# Fitting a nanobody to a helical face of a clostridial DNA helicase

The site on this DNA helicase from Clostridia posed a problem of mixed chemistry. Formed mostly by helices, with some strand and loop alongside, it set hydrophobic side chains among charged ones. A binder had to cover the greasy surface without leaving a polar group buried and unpaired. All structures and binding effects described here were computed, and none was measured.

Target sequence: MPKILRTDKFVEEFLHLDSKEKKQVIKTLQLLESNPRHPSLQVHRIKGTALWEAYANKDIRVIYEQTGDTLLLLVCGHHDLLKRY

Starting nanobody (VHH): EVQLVESGGGLVEAGGSLRLSCVASGLTSSIFAMAWFRQVPGQEREFVSHIIPNLGRTYYADSVKGRFTISRDNAKNAMYLQMNELKPDDTAVYYCAASHGGDGDSDPPINPDFWGQGTQVTVSS

Backbone model:
């Protein structure tokens, strides 16, 4: 099972989500811990980076780095807003 | 599985102090907050304090602000409530709680998903 760490930035962005969005991200984190290969996560590398992206839903993403069996959660939020970074 | 075990309750005279401890096991990456609630028989559980451990951000009910301090030892997965200047009105069963995070739209801003068994605090006059 992967070890999951969260940056302060990730936690701050999570707290800004509405209640429904928070629940979706929570389920995504639970899946990343239990079955990181689960198809619903749709995990892929972000082109041109060393970062990975998992889906919470069609609009909400979780972005992380992976080092060995550790996932460092960097940010979460609406896909369009994350592209501006 | 998430388990929360409280300790440190007891009988104390008004004006005294107690320190409650909560040892947690099975905490997952989806747990964003920990809290203390209290309950007087015949009443609903009352929010006391919570902490967002990653940020060190704390919140207190007005009735305890300035007298109680919530803290956490992340290395031991432990949370504490230092209770000073205790009053008879603080008499209650105190519960440790954990939450997936701010899924409540009401005051308090936390809706716990997991609860401990409770520890009795009795403040005599």
């Amino acid at each position: 099972m992967p070890k999951i760490l969260r940056t302060d930035k990730f936690v701050e962005e999570f707290l800004h989500l509405d209640s429904k969005e928070k629940k979706q991200v929570i389920k995504t984190l639970q899946l990343l811990e239990s079955n990181p290969r689960h198809p619903s996560l749709q995990v892929h590398r972000i082109k041109g980076t060393a970062l990975w992206e998992a889906y919470a839903n069609k609009d909400i993403r979780v972005i992380y780095e992976q080092t060995g069996d550790t996932l460092l959660l960097l940010v979460c939020g609406h896909h369009d807003l994350l592209k501006r970074y | 599985e998430v388990q929360l075990v409280e300790s440190g309750g007891g009988l104390v005279e008004a004006g005294g102090s107690l320190r409650l401890s909560c040892v947690a096991s099975g905490l997952t990456s989806s747990i964003f907050a920990m809290a203390w609630f209290r309950q007087v028989p015949g009443q609903e559980r009352e929010f006391v304090s919570h902490i967002i451990p990653n940020l060190g951000r704390t919140y207190y009910a007005d009735s305890v602000k300035g007298r109680f301090t919530i803290s956490r030892d992340n290395a031991k997965n432990a949370m504490y409530l230092q209770m000073n200047e205790l009053k008879p009105d603080d008499t209650a069963v105190y519960y440790c709680a954990a939450s997936h995070g701010g899924d409540g739209d009401s005051d308090p801003p936390i809706n716990p998903d997991f609860w401990g068994q409770g520890t009795q605090v009795t403040v005599s006059s």

Residues are numbered sequentially along each chain, without an antibody numbering scheme. Each variant was built on the best design up to that point, called the baseline, and compared with it.

## 1. S29R and N54D

In the binder's CDR1, Ser29 rested against target Ile4 and hydrogen-bonded to Arg6 and Glu33. In CDR2, Asn54 hydrogen-bonded to target Arg6 and touched Val11. The S29R/N54D variant was predicted to reduce affinity and was dropped.

The complex could not be modelled reliably. Both new charges looked complementary to nearby target residues, but arginine may have been too large for position 29. The two effects could not be separated.

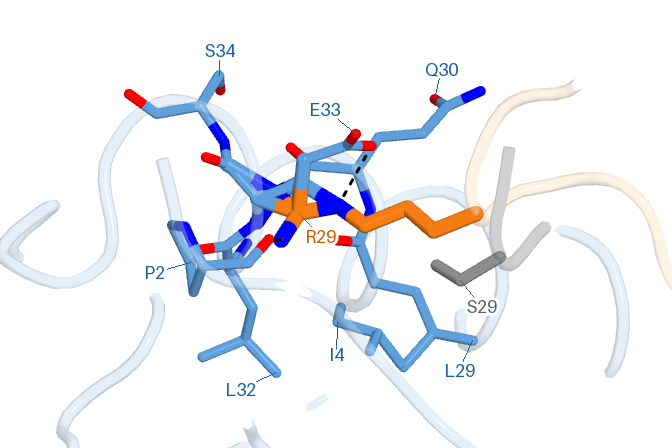
S29R near target Ile4, Leu29 and Glu33, with the old side chain gray, the new one orange and target residues blue. These views use one predicted model apiece and draw its polar contacts as dashes; some don't hold up in repeat predictions, and the text doesn't count them.

## 2. I52Q and N54E

Both mutations lay in CDR2, where Ile52 touched target Leu15 and Asn54 bonded to target Arg6. Introducing I52Q and N54E gave no clear shift in predicted binding, so the baseline stayed.

Glu54 formed a salt bridge with Arg6, and both new side chains touched target Val11. The ion pair may simply have compensated for the lost hydrogen bonds and leucine contact.

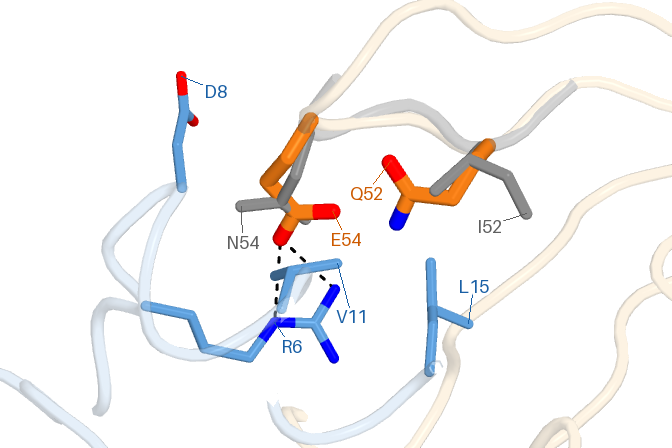
I52Q and N54E with target Arg6, Val11 and Leu15.

## 3. G102F

Gly102, in CDR3, only grazed target Ser19 and Lys22. Predicted engagement of the target by the G102F variant was essentially unchanged, and it was not kept.

The ring merely brushed target Leu15 and Lys22, probably burying too little surface to matter.

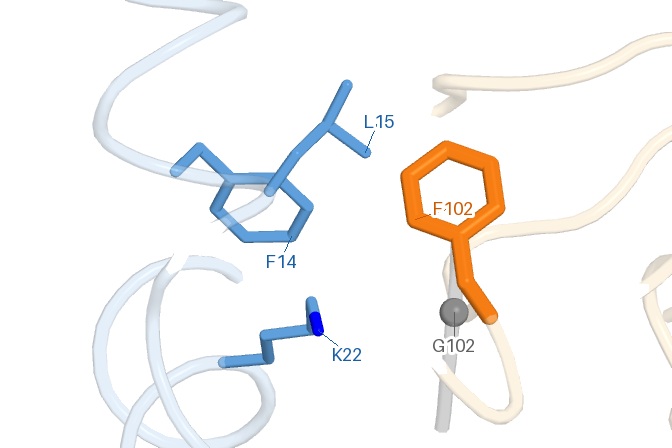
G102F beside target Phe14, Leu15 and Lys22.

## 4. F32M

Phe32 of CDR1 sat in a largely hydrophobic patch formed by target Arg6, Phe10, Val11, Phe14 and Leu29. Under F32M, the modelled interaction was about the same, and phenylalanine stayed.

Methionine retained only Arg6 and Phe14. A flexible hydrophobic chain was apparently an adequate substitute in this baseline, although the thinner contacts would not have suggested it.

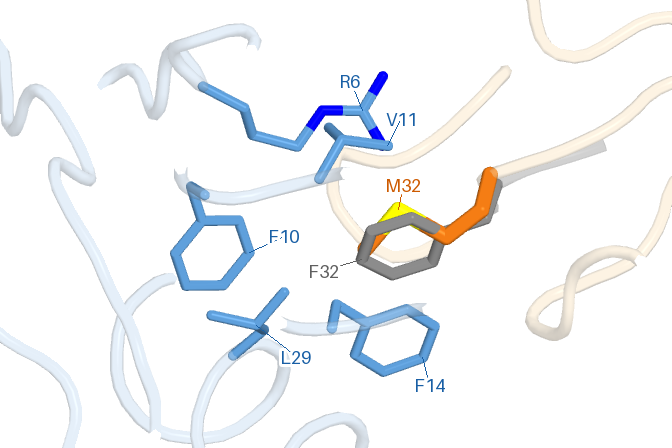
F32M among target Arg6, Phe10, Val11, Phe14 and Leu29.

## 5. D103E

Asp103 of CDR3 made glancing contact with target Ser19 and Lys23. Within the binder, D103E did not appreciably alter predicted affinity and was left out.

Glutamate only skimmed Ser19. The same charge on a longer arm had evidently found no new partner.

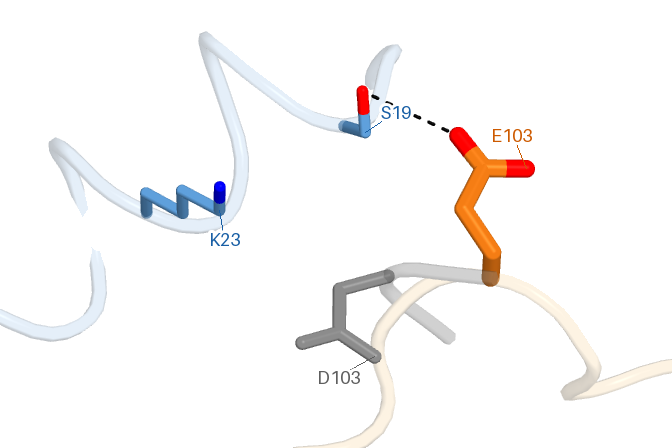
D103E near target Ser19 and Lys23.

## 6. F32V and G102Q

This variant shortened Phe32, seated in the target's hydrophobic patch, and gave a polar side chain to Gly102, which hardly reached target Ser19 and Lys22. The pair was likely a setback for predicted binding and was discarded.

No dependable binding geometry emerged. Valine may have been too short to fill the patch, though a contribution from glutamine could not be excluded.

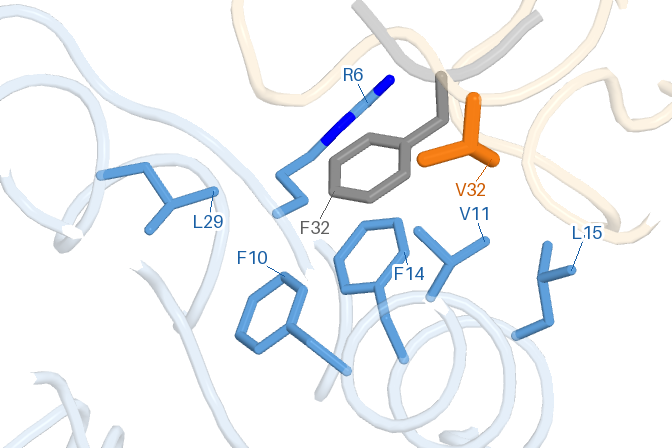
F32V with target Phe10, Val11, Phe14 and Leu29.

## 7. G101F and G102I

Of these neighbouring CDR3 glycines, Gly101 had no stable target contact and Gly102 lay loosely by target Ser19 and Lys22. In the modelled complex, G101F with G102I was an affinity-enhancing change, and it became the baseline.

Phe101 lay against target Phe14, Ser19, Lys22 and Lys23. The backbone of Ile102 hydrogen-bonded to Lys22, and binder Asp103 gained a hydrogen bond to Ser19. Lysine's hydrocarbon stem can support an aromatic ring, and replacing glycines restricts a loop, so burial and stiffening may both have helped. This variant alone could not apportion the credit.

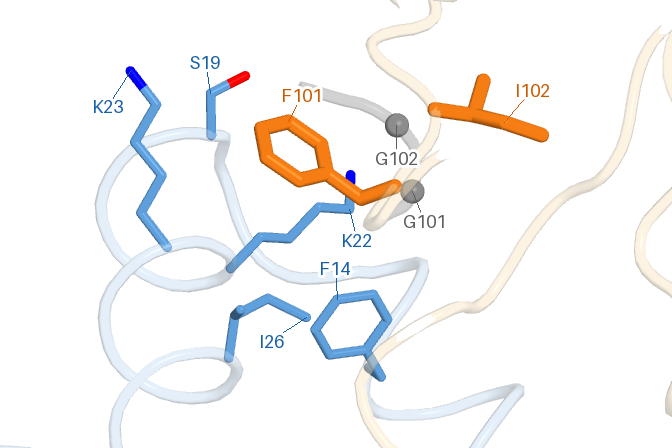
G101F and G102I against target Phe14, Ser19, Lys22 and Lys23.

## 8. T28I and F101Y

Thr28 of CDR1 lightly touched target Glu33, while Phe101 covered target Phe14, Ser19, Lys22 and Lys23. Introducing T28I and F101Y brought a decline in predicted binding, and neither was retained.

Ile28 stayed peripheral, and Tyr101 kept only Phe14 and Lys22. Binder Leu27 reached target Met1 and Glu33, but the hydrogen bonds from binder residues 102 and 103 disappeared, as did the contact between Ile52 and target Leu15. The added hydroxyl may have displaced CDR3, although it was not tested alone.

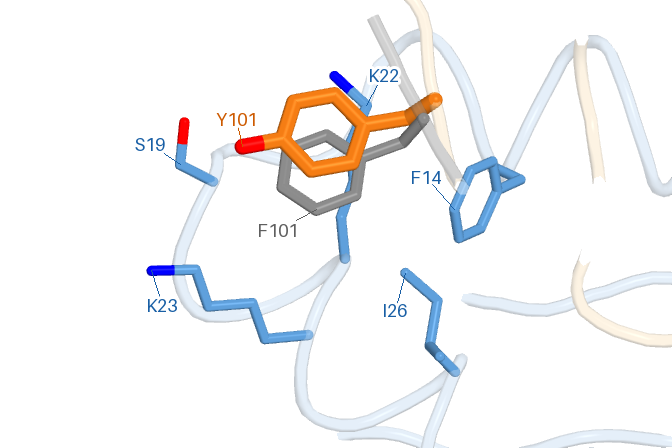
F101Y with target Phe14, Ser19, Lys22, Lys23 and Ile26.

## 9. F32M with the revised CDR3

In the current baseline, binder Phe32 touched target Ile26 as well as its earlier partners. Predicted engagement by the F32M variant waned, so phenylalanine remained.

Met32 reached Arg6, Phe14 and Ile26 but missed Phe10, Val11 and Leu29, and binder Phe101 lost target Ser19. The same mutation had been neutral in variant 4. With CDR3 engaged, the fit may have depended more on the ring's exact shape.

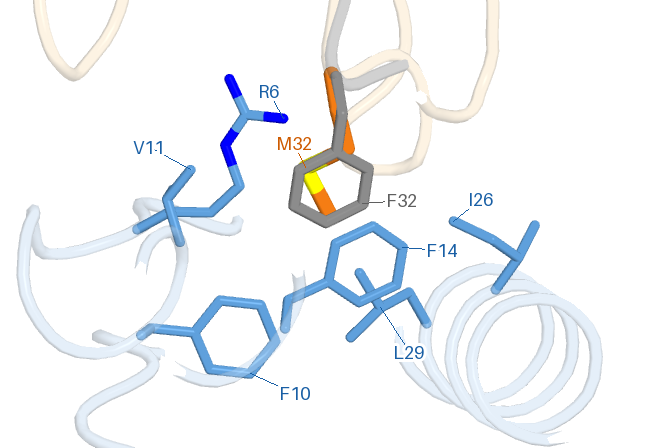
F32M amid target Arg6, Phe10, Phe14, Ile26 and Leu29.

## 10. F32Y

This mutation added a hydroxyl to binder Phe32, whose ring was surrounded by target residues including Phe10, Phe14, Ile26 and Leu29. Under F32Y, the predicted interaction was strongly disfavoured, and the variant was rejected.

Its placement on the target was uncertain. The patch probably offered the hydroxyl neither room nor a hydrogen-bonding partner to repay the loss of water.

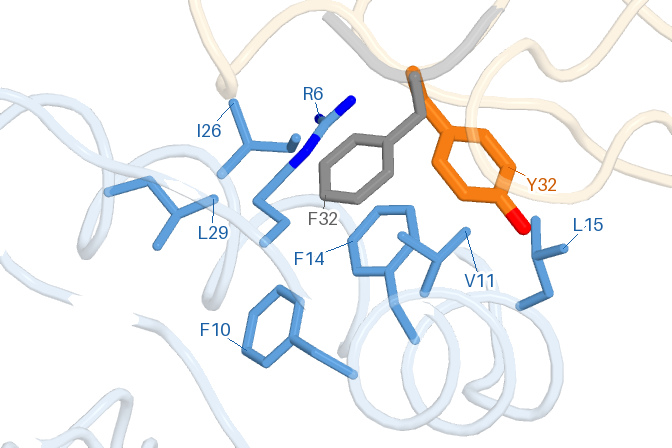
F32Y laid onto the baseline's pose, with target Phe10, Phe14, Ile26 and Leu29.

## 11. L55D and H100A

Leu55 of CDR2 lay across target Asp8, Val11 and Glu12, and His100 of CDR3 leaned on target Ile26. Together, L55D and H100A sharply decreased the binder's predicted affinity and were abandoned.

No trustworthy complex was obtained. Aspartate would have put a negative charge beside acidic target residues, while alanine would have uncovered Ile26. Either or both could have been responsible.

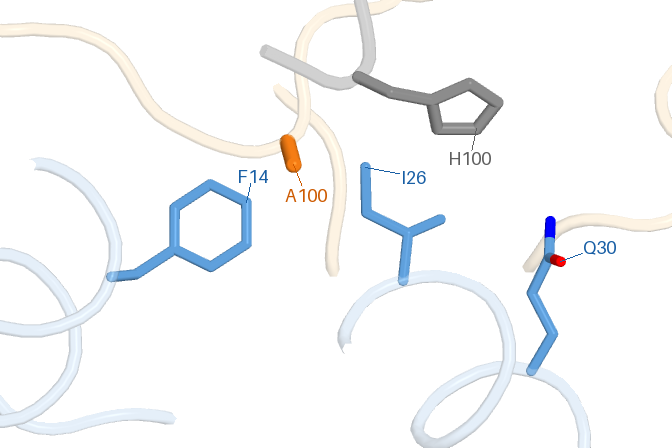
H100A near target Phe14, Ile26 and Gln30.

## 12. S29A

Binder Ser29 touched target Ile4, bonded through its backbone to Arg6 and Glu33, and made a side-chain hydrogen bond to Glu33. By prediction, S29A was likely an improvement, and it joined the baseline.

Alanine gave up the side-chain bond but preserved the rest. A methyl group plausibly suited Ile4 better, and the hydroxyl's bond may have been worth little more than the bonds to water it replaced.

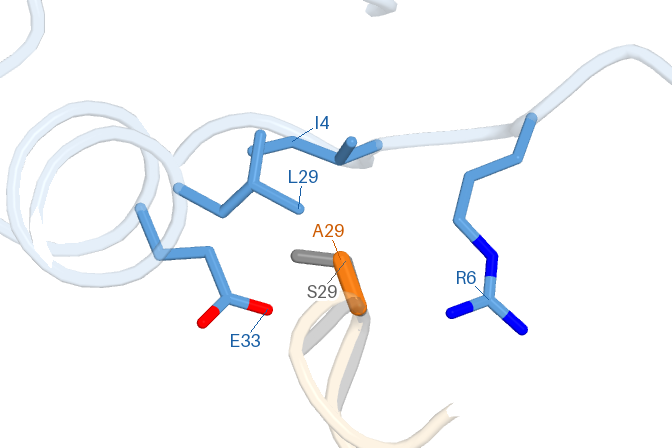
S29A with target Ile4, Arg6, Leu29 and Glu33.

## 13. I102Y and D103M

In CDR3, Ile102 bonded through its backbone to target Lys22, and Asp103 hydrogen-bonded to target Ser19. The I102Y/D103M variant was a strongly affinity-reducing change in the prediction and was set aside.

Tyr102 met target Leu15, but both hydrogen bonds were gone and Met103 found no lasting partner. Those bonds had probably helped to position the loop, and the new packing seemed a poor exchange.

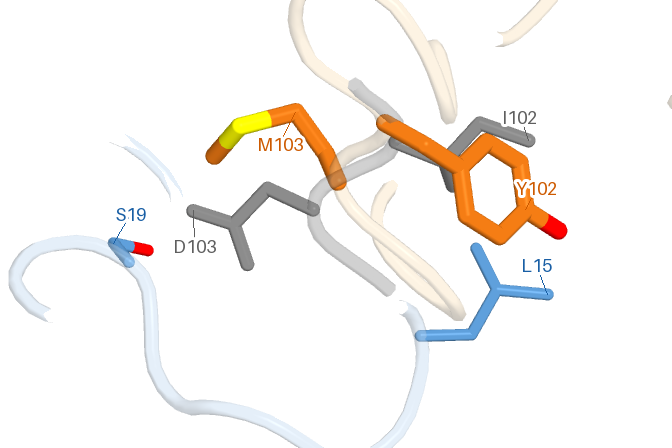
I102Y and D103M near target Leu15 and Ser19.

## 14. D105P

Asp105, further along CDR3, had no persistent contact with the target. Introducing D105P yielded an improvement in predicted binding, and it was carried forward.

Pro105 settled against target Leu15. Elsewhere, binder Thr28, Ser30 and Asn54 gained packing with target Glu33, Leu29 and Arg6, respectively, while Phe32 lost target Val11 and Phe101 lost target Phe14. Proline may have both covered the leucine and constrained the loop, letting the whole binder sit a little differently.

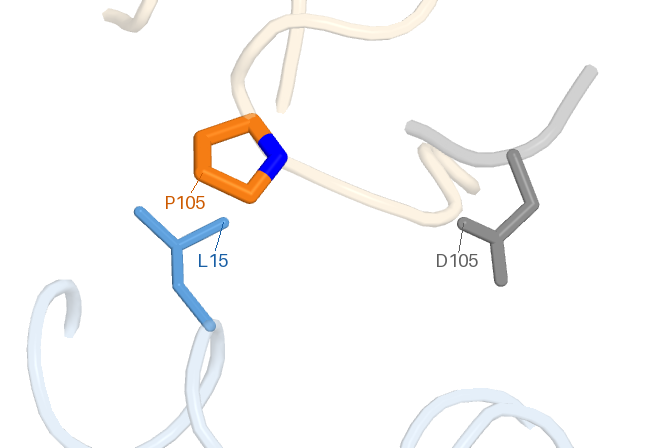
D105P beside target Leu15, with the previous binder laid onto the new pose.

## 15. H100Y

Binder His100 now hydrogen-bonded to target Gln30 as well as touching Ile26. Predicted engagement by the H100Y variant fell steeply, and histidine was kept.

Tyrosine held Ile26 but lost the Gln30 bond. Binder Ser30 and Pro105 left target Leu29 and Leu15, although the binder's phenylalanines regained target Val11 and Phe14. The larger ring may have pushed the binder out of its new seating.

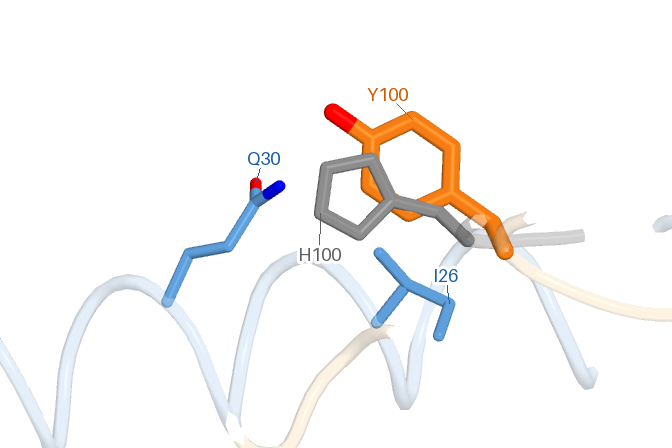
H100Y with target Ile26 and Gln30.

## 16. G104T

Gly104 of CDR3 was only just within reach of target Lys22. Under G104T, the modelled interaction was heavily disfavoured, so glycine stayed.

Threonine made no consistent contact, and the packing that binder Thr28, Ser30 and Asn54 had gained with D105P was undone. Glycine allows backbone angles that a branched residue resists, and the loop may have needed that freedom just before the proline.

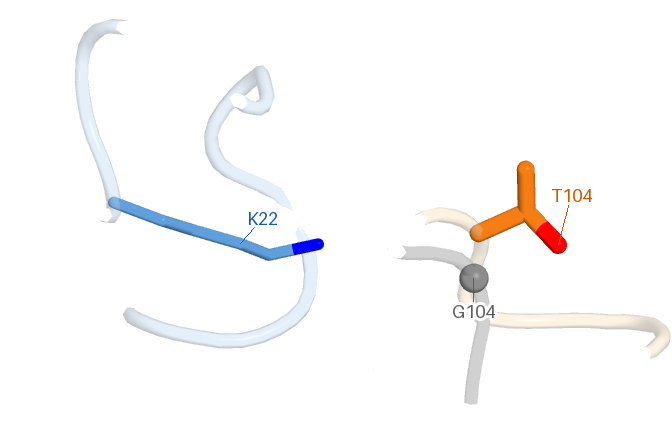
G104T near target Lys22.

## 17. P109N

Pro109 lay in CDR3 without any regular target contact. The P109N change decreased the binder's predicted affinity and was not adopted.

Asparagine did not engage the target either. Some packing was gained elsewhere, but binder Thr28, Ser30 and Phe32 lost target Glu33, Leu29 and Ile26, respectively. Direct contacts could not explain the result, and the proline may have been supporting the loop's shape.

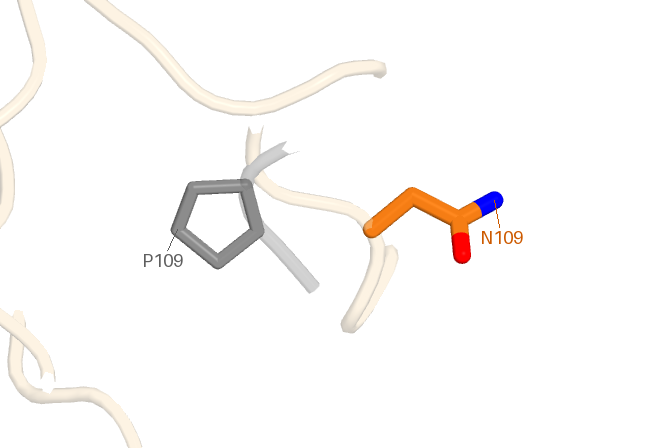
P109N, with the baseline laid onto the variant's pose and no target residue close enough to draw.

## 18. H100Q

Here glutamine replaced binder His100, the partner of target Ile26 and Gln30. H100Q was likely a setback for predicted binding, and the baseline stood.

Glutamine reproduced both interactions, and binder Ala29 gained packing with target Arg6, yet Ser30 and Pro105 again lost their target leucines. The Gln30 bond was therefore not sufficient. Histidine's compact, rigid ring may have set the spacing better than either glutamine or tyrosine.

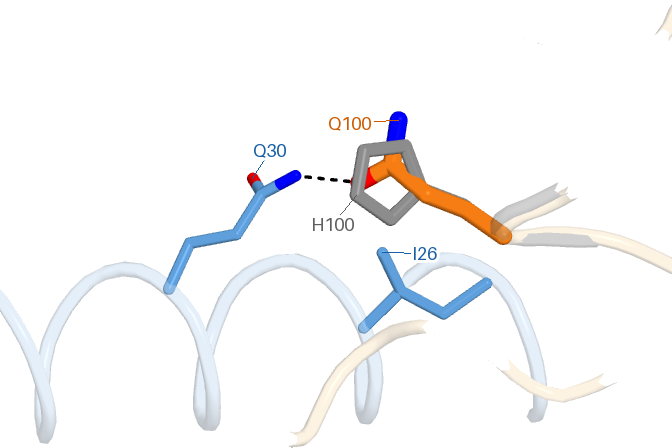
H100Q with target Ile26 and Gln30.

## 19. F101G

This mutation restored the original glycine in place of binder Phe101, which rested on target Ser19, Lys22, Lys23 and Ile26. In the modelled complex, F101G was a strongly affinity-reducing change and was rejected.

Glycine scarcely reached target Phe14, and binder Thr28, Ser30 and Phe32 also lost contacts. Because Ile102 remained, this isolated Phe101 as important in this baseline, probably both for burying surface and for steadying the pose.

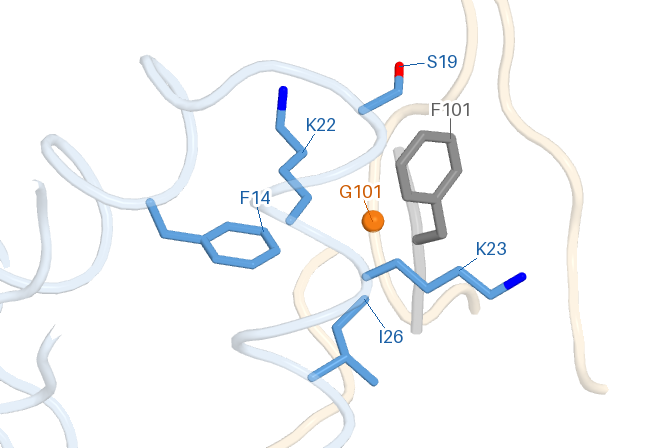
F101G with target Phe14, Ser19, Lys22, Lys23 and Ile26.

## The best design and what the target wanted

The best design was variant 14, carrying S29A, G101F, G102I and D105P. Its predicted binding was far better than that of the start, and its interface was modelled with confidence.

Final sequence: EVQLVESGGGLVEAGGSLRLSCVASGLTASIFAMAWFRQVPGQEREFVSHIIPNLGRTYYADSVKGRFTISRDNAKNAMYLQMNELKPDDTAVYYCAASHFIDGPSDPPINPDFWGQGTQVTVSS

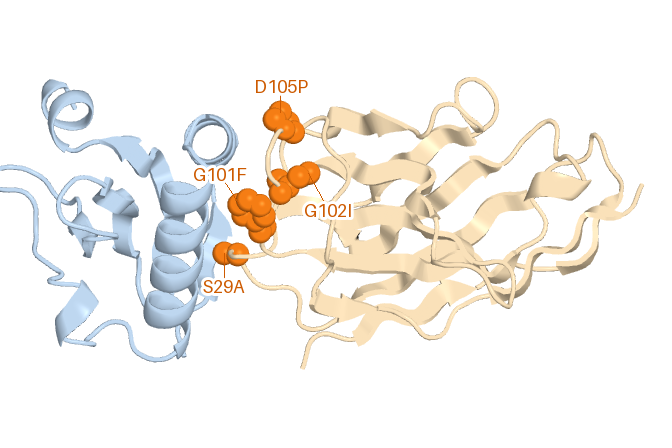
The final complex, with the target pale blue, the binder pale orange and the side chains that differ from the start as orange spheres.

The predictions favoured an interface carried by two binder phenylalanines: Phe32 in the patch around target Phe10, Phe14 and Leu29, and Phe101 against target Ile26 and the stems of Lys22 and Lys23. Between the other residues tried, they preferred a small nonpolar alanine at binder position 29, beside target Ile4, and histidine at 100, facing target Ile26 and Gln30. Proline suited position 105, over target Leu15, while Gly104 and Pro109 appeared to serve the shape of CDR3.

Other contacts worth preserving, on less direct evidence, were the CDR1 backbone and Asn54 bonds to target Arg6, the bonds from Ile102 and Asp103 to target Lys22 and Ser19, and uncharged Leu55 between target Asp8 and Glu12.

The predictions argued against a hydroxyl or a slimmer side chain at binder position 32, and against removing the ring at 101. They also disfavoured tyrosine at 101, arginine at 29 and aspartate at 55, though each was tested only alongside another mutation. Overall, they rewarded closely fitted nonpolar side chains on a well-shaped loop, and no variant that added charge improved predicted binding.